# Side-chain swaps in a minibinder against procollagen-proline 3-dioxygenase

The target, procollagen-proline 3-dioxygenase from Actinomycetes: MTWKSRLPLVVESAIPLSLCGALMDHVKSHTARPRTYQGVIDESLRKSEYVEIPTHLEEAVVSHCAAHLRGHFEIAPKRIPTQPAVVYRYGPGVGFVAHHDEVTDIERERARTNGQPVVGGDLTLVVWLNTPDSYGGGELFFENPAQEIKPSCGTLVAFPATRDHIHGVRPITSGERVTLVVRIDAECL

The starting binder, 64 residues long: SLLSFFFDRFASEENALRFLENNKEELEKAFKKFLEFQKKKGKEVTLESIEDFLIAFVRSQQSV

The two are predicted to dock like this:
């Protein structure tokens, strides 16, 4: 309940570098694509490459985040089995305009009508897997209050997926930004 | 409506239009594949199927 109004959480060194390395090793050895909704979208046409992360690596990451989420949001993280964690590799030209992550009424209605699970969660977790000197641009920005984040490897940023948490990504101008994204549901404590 | 979905997702009309401009090539390619898929499945292209396609497309392009 109160977690929806909390500011984004930023925790440097939330994820040990050895786990960041294990995630990068998995990404380099795998090219698996997430499934498209009803076969309509070919993910190979995306601007950025991404890799779904196996459950055991996702659980390891979430275990390192759990105390921070409890302290800041007063919640326990609950994994969403239909939405595996994903590592994104963003190259030059990649960015995303200001938006929110809240599941809209239209999306809920279409999911219900199509007999599909709702896509989305209560919180979005982002973990940087490479260093800020590896790329130009690529800041994660929030609008209210305004801030820009381009942090060290192993940093967690977590924020509620609500209409009030408008955010985006400044365009990548050089290099490659590598981040893990985990969507979780909130269990109130 | 489709327009209300876009404006709600992106918080403003300007942001929604910028999203479309930024992703025009990807959207065109994805829509052509959607039309091929509908044809192969013998499915009609309806406003509802286009809505489902657009929602899926936006979700597939979202970044953080």
């Amino acid at each position: 309940m109160t977690w929806k109004s909390r500011l984004p959480l930023v925790v440097e060194s939330a994820i040990p570098l050895s786990l960041c390395g294990a995630l990068m090793d998995h990404v380099k050895s795998h090219t698996a694509r997430p499934r498209t909704y009803q076969g309509v979208i070919d993910e190979s046409l995306r601007k950025s490459e991404y890799v779904e992360i196996p459950t055991h690596l996702e659980e390891a990451v979430v275990s390192h985040c759990a105390a921070h989420l409890r302290g800041h949001f007063e919640i326990a993280p609950k994994r969403i089995p239909t939405q595996p964690a994903v590592v994104y590799r963003y190259g030059p030209g990649v960015g995303f305009v200001a938006h929110h992550d809240e599941v809209t009424d239209i999306e809920r209605e279409r999911a219900r009508t199509n007999g599909q699970p709702v896509v989305g969660g209560d919180l979005t977790l982002v973990v940087w897997l490479n260093t800020p000197d590896s790329y130009g641009g690529g800041e994660l920005f929030f609008e209210n209050p305004a801030q820009e984040i381009k942090p060290s490897c192993g940093t967690l940023v977590a924020f509620p997926a609500t209409r009030d948490h408008i955010h985006g990504v400044r365009p990548i101008t050089s290099g490659e930004r590598v981040t893990l994204v985990v969507r979780i549901d909130a269990e109130c404590l | 409506s489709l327009l209300s979905f876009f404006f709600d997702r992106f918080a403003s009309e300007e942001n929604a239009l910028r999203f479309l401009e930024n992703n025009k090539e990807e959207l065109e390619k994805a829509f052509k594949k959607f039309l091929e898929f509908q044809k192969k499945k013998g499915k009609e292209v309806t406003l509802e199927s286009i809505e489902d396609f657009l929602i899926a497309f936006v979700r597939s392009q979202q970044s953080v």

The target's site is built largely from loops, including Tyr37 to Lys47 and Phe96 to Thr104, with strands and a helical stretch carrying Ile106, Glu107 and Arg110. The binder presents three helices and a short tail. Every structure and binding effect here is computed, and none is measured.

## 1. Positions 19, 59 and 62

What happens when the binder takes phenylalanine 19 to tryptophan, arginine 59 to valine and glutamine 62 to methionine? The mutant ranks far lower than the start, which remains the running best.

No reliable bound arrangement emerges. Originally, these positions supply contact with the target's Phe96, a salt bridge to its Glu107 and a hydrogen bond to its Asp101, respectively. Valine and methionine cannot reproduce those polar bonds, but the blame cannot be divided.

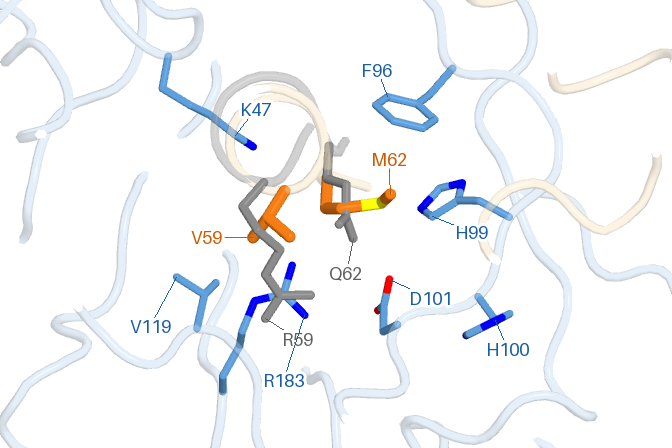
Glutamine 62 to methionine and arginine 59 to valine, old side chains gray and new orange, with the target's Phe96, His99, Asp101 and Val119 in blue. Here and below, any dashes link polar atoms that lie close in one sampled model; the discussion ignores those that don't recur across predictions.

## 2. Position 57

How does phenylalanine 57 to isoleucine fare in the binder's third helix? It ranks about level with the running best and is not kept.

Contact shifts from the target's Ile41 to its Leu45, while the binder's Phe10 and Phe19 leave the target's Phe96. One hydrophobic side chain apparently substitutes for another here.

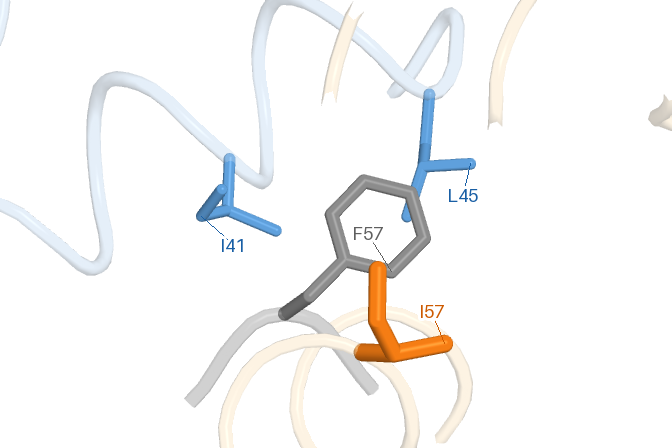
Phenylalanine 57 to isoleucine, with the target's Ile41 and Leu45.

## 3. Positions 9, 23 and 34

Suppose the binder combines arginine 9 to glutamate, asparagine 23 to leucine and phenylalanine 34 to tryptophan: what follows? Predicted binding is far weaker, and the swaps are dropped.

The mutant cannot be placed with confidence. Arg9 normally bonds to the target's His100, Glu102 and Glu107, so glutamate would bring negative charge to an acidic patch. Yet Asn23, grazing the target's Lys47, and Phe34, against its Val40, also change, leaving repulsion only a suspect.

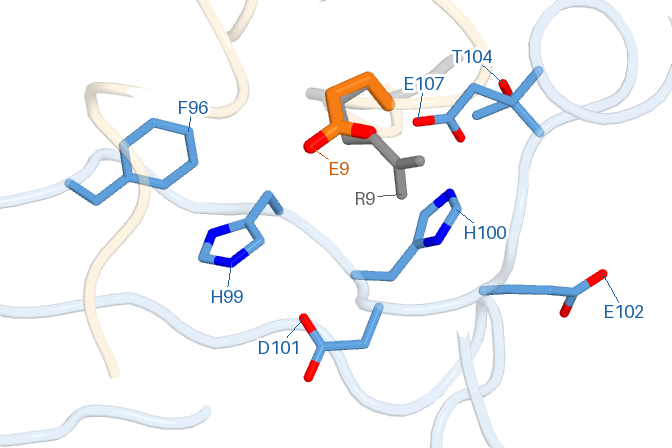
Arginine 9 to glutamate, with the target's His100, Glu102 and Glu107.

## 4. Position 61

What does glutamine 61 to lysine do in the binder's tail? The mutant is predicted to bind more weakly and is set aside.

Glutamine only brushes the target's Arg46, Lys47 and Phe96. Lysine gains a salt bridge to the target's Glu49, but the binder's Asn22 and Glu26 lose hold of Lys47. The new bridge seemingly fails to repay that disturbance.

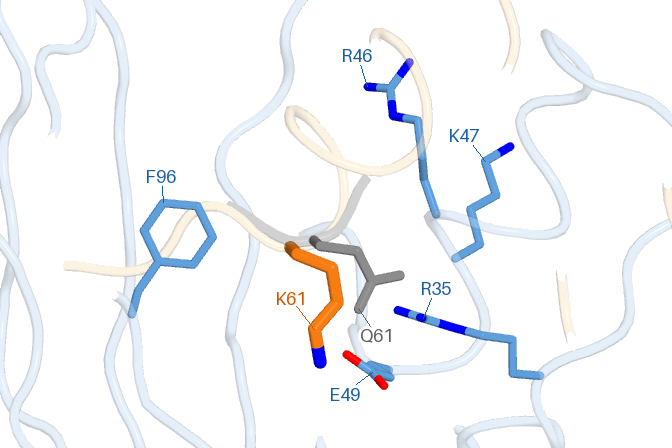
Glutamine 61 to lysine, with the target's Arg46, Lys47 and Glu49.

## 5. Positions 9, 55 and 61

Where do arginine 9 to asparagine, isoleucine 55 to methionine and glutamine 61 to aspartate leave the binder? It ranks far lower, so the running best stands.

Asn9 keeps the backbone pairing with the target's His100 but loses arginine's side-chain bonds, including the Glu107 bridge. Met55 trades the target's Glu107 for Ile106, and Asp61 lies against its Phe96. Losing arginine's reach and charge plausibly hurts, though no swap is isolated.

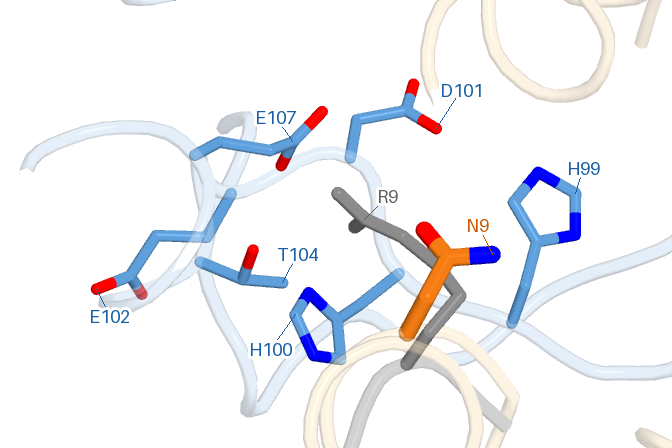
Arginine 9 to asparagine, with the target's His100, Glu102 and Glu107.

## 6. Position 62

What comes of glutamine 62 to tyrosine in the tail? Predicted binding is essentially unchanged, and the swap is not adopted.

Glutamine rests on the target's Phe96 and His99 and hydrogen-bonds to its Asp101. Tyrosine instead meets the target's Arg46, Ser48, Tyr88 and Tyr90, with a backbone-mediated bond to Tyr90. The two sets of contacts appear roughly interchangeable.

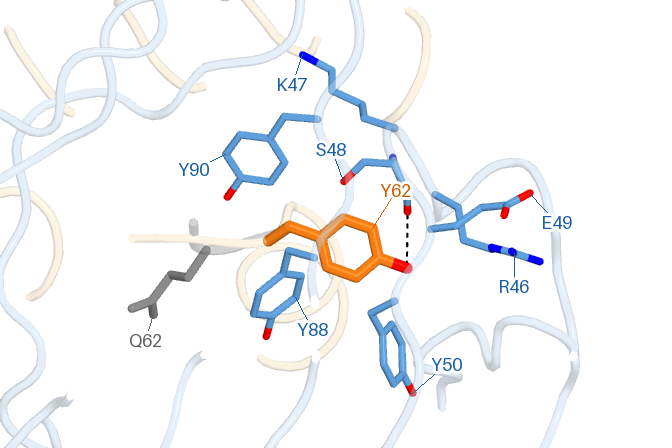
Glutamine 62 to tyrosine, with the target's Arg46, Ser48, Tyr88 and Tyr90.

## 7. Position 10

How is phenylalanine 10 to tyrosine received in the binder's first helix? This mutant ranks lower and is discarded.

Phenylalanine nestles against the target's Phe96, Val97 and His99. Tyrosine keeps Val97 and His99 but loses Phe96, as does the binder's Phe19. The added hydroxyl probably fits poorly in this largely hydrophobic cluster.

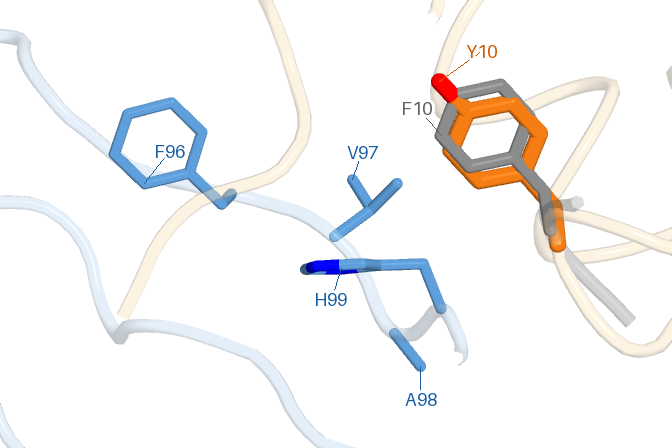
Phenylalanine 10 to tyrosine, with the target's Phe96, Val97 and His99.

## 8. Position 19

What does phenylalanine 19 to tryptophan, in the second helix, do alone? The binder is predicted to bind more weakly, so phenylalanine stays.

The larger ring retains the target's Phe96 and adds its Val97, while the binder's Val64 loses the target's Phe159. Extra bulk may shift the fit, though the contacts give no clear explanation. This penalty is smaller than that of mutant 1, suggesting the other swaps there also cost something.

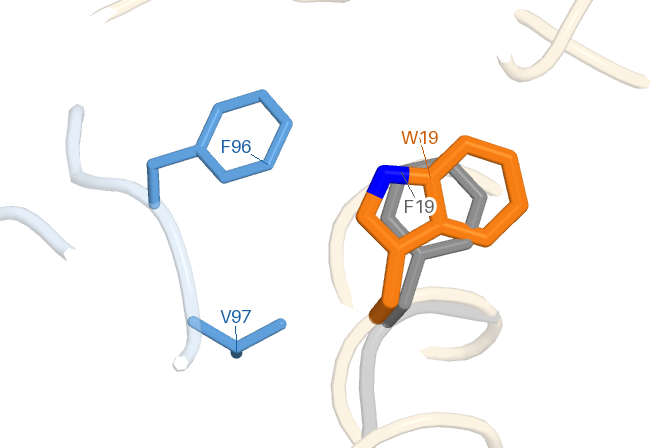
Phenylalanine 19 to tryptophan, with the target's Phe96 and Val97.

## 9. Position 52

What about aspartate 52 to leucine in the third helix? It ranks below the running best and goes no further.

Aspartate forms a salt bridge with the target's Arg110 and a hydrogen bond with its Asn114. Leucine touches the target's Tyr37 and Arg110 but can make neither bond, which likely explains the loss.

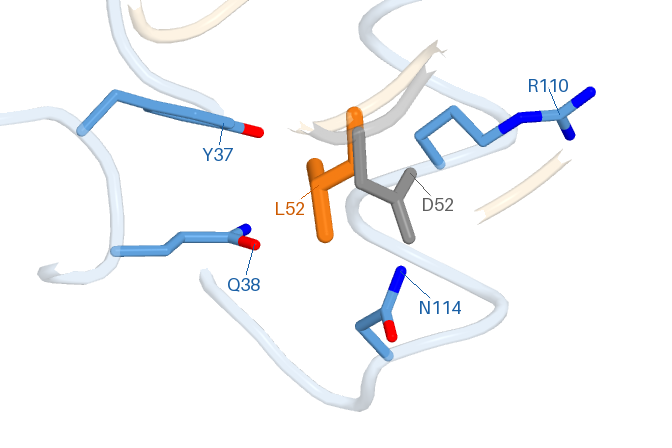
Aspartate 52 to leucine, with the target's Tyr37, Arg110 and Asn114.

## 10. Position 51

And what about glutamate 51 to leucine, one residue earlier? The mutant is predicted to bind more tightly and becomes the running best.

Glutamate scarcely reaches the target's Arg110, whereas leucine settles against both Arg110 and Ile106. Unlike its neighbor, this position apparently adds hydrophobic contact without sacrificing a salt bridge.

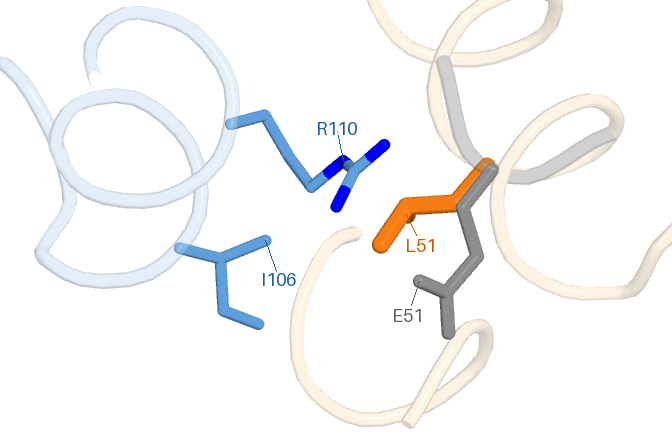
Glutamate 51 to leucine, with the target's Ile106 and Arg110.

## 11. Position 4

With Leu51 in place, what does serine 4 to glutamate do in the first helix? The ranking hardly moves, and serine is retained.

Both side chains merely skim the target's Ile106. At the interface's edge, the added charge seems to find no partner.

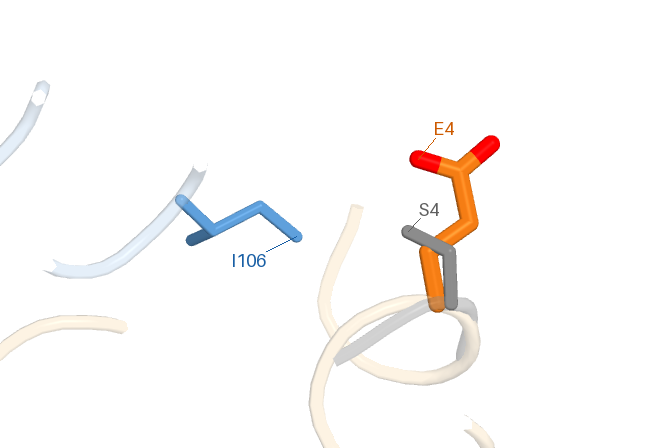
Serine 4 to glutamate, with the target's Ile106.

## 12. Positions 30, 48 and 62

How does the binder respond to alanine 30 to glycine, glutamate 48 to aspartate and glutamine 62 to glycine? It ranks higher, and all three swaps join the running best.

Asp48 keeps glutamate's contact with the target's Arg110 and adds a salt bridge. Position 30 remains marginal beside the target's Leu45. Gly62 surrenders hydrogen bonds to the target's His99 and Asp101, while the binder's Ser63 gains a backbone-mediated bond to the target's Tyr90. The bridge or a more flexible tail could help, but neither is tested alone.

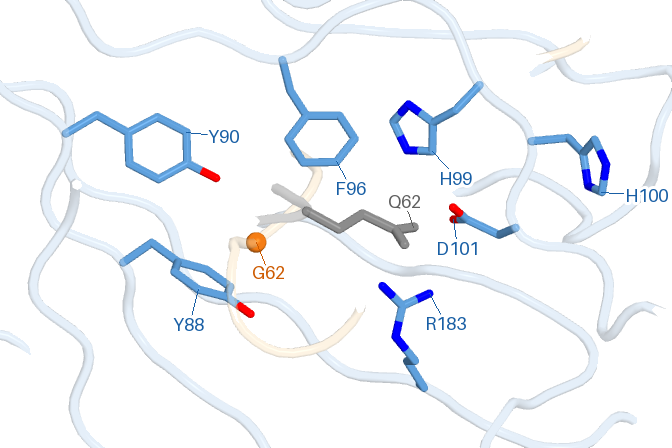
Glutamine 62 to glycine, with the target's Tyr90, Phe96, His99 and Asp101.

## 13. Position 57

What is the effect of phenylalanine 57 to lysine? Binding is predicted to be far weaker, and the running best is unchanged.

Phenylalanine now only lightly touches the target's Ile41 and Leu45. Lysine hydrogen-bonds to the backbone of the target's Ser44, but the binder's Glu26 and Lys29 lose Leu45, and its Arg59 approaches the target's like-charged Arg183. Since isoleucine was tolerated, the position probably needs hydrophobic character more than a ring.

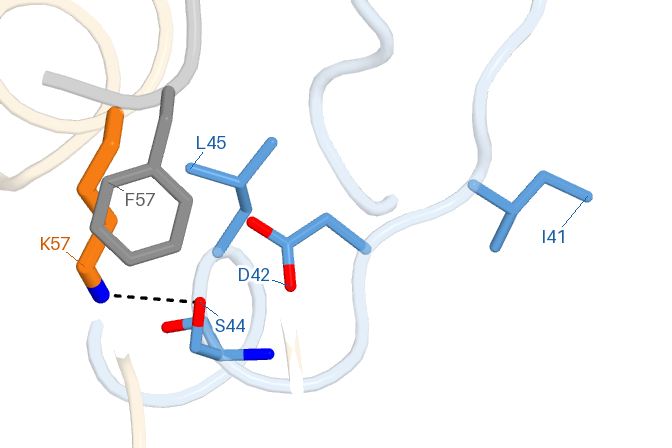
Phenylalanine 57 to lysine, with the target's Ile41, Ser44 and Leu45.

## 14. Positions 9, 10 and 19

What do arginine 9 to methionine, phenylalanine 10 to tyrosine and phenylalanine 19 to aspartate do together? The mutant ranks far lower and is abandoned.

Met9 loses arginine's bonds to the target's His100, Glu102 and Glu107. Tyr10 and Asp19 both touch the target's Val97 but leave its Phe96. The polar network and aromatic cluster thus suffer together. Tyr10 alone was unfavorable earlier, but each swap's share here is unknown.

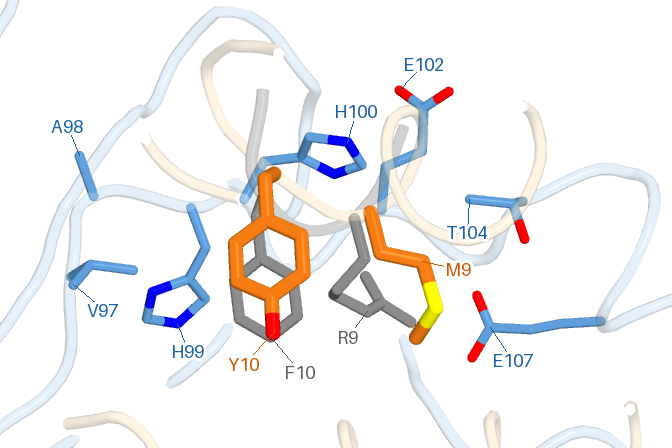
Arginine 9 to methionine and phenylalanine 10 to tyrosine, with the target's Val97, His99, His100 and Glu107.

## 15. Position 26

How does glutamate 26 to leucine fare in the second helix? Predicted binding is tighter, making this the running best.

Glutamate lies against the target's Leu45 and Lys47 without forming a salt bridge. Leucine keeps these contacts and adds the target's Arg46, while the binder's Gln61 gains a hydrogen bond to the Lys47 backbone. A hydrophobic side chain probably better suits Leu45 and the carbon stems of its basic neighbors.

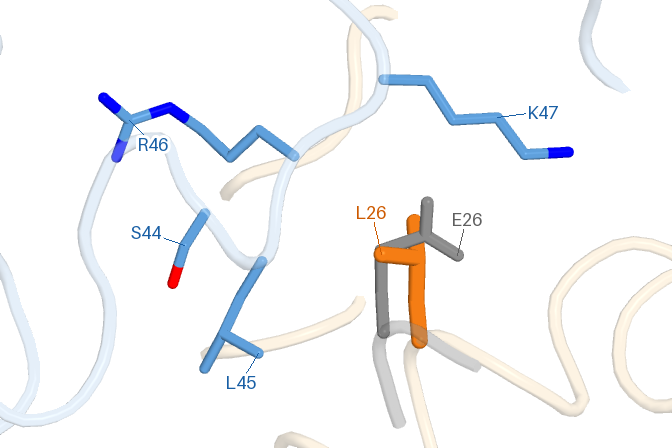
Glutamate 26 to leucine, with the target's Leu45, Arg46 and Lys47.

## What the predictions favor

The best design overall is mutant 15: SLLSFFFDRFASEENALRFLENNKELLEKGFKKFLEFQKKKGKEVTLDSILDFLIAFVRSQGSV

It carries Leu26, Gly30, Asp48, Leu51 and Gly62, ranks far higher than the start, and has a confidently predicted interface.

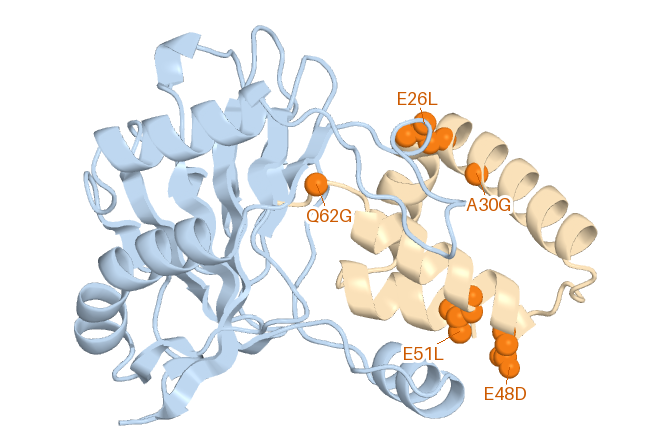
The final complex, target pale blue and binder pale orange, with side chains that differ from the start as orange spheres.

The predictions favor phenylalanine at binder positions 10 and 19 against the target's Phe96, leucine at 26 beside its Leu45, leucine at 51 beside its Ile106, and a hydrophobic residue at 57. Near the target's Arg110 they favor aspartate at 52 and, less certainly, at 48. The binder's Arg9 and Arg59 bridge to the target's Glu107 and look worth keeping, though neither is swapped alone. Binder positions 4 and 62 appear more forgiving.

They disfavor tyrosine at 10, tryptophan at 19, lysine at 57 or 61, and leucine at 52. Against this target, added hydrophobic contact is predicted to pay where it spares existing salt bridges and the aromatic cluster.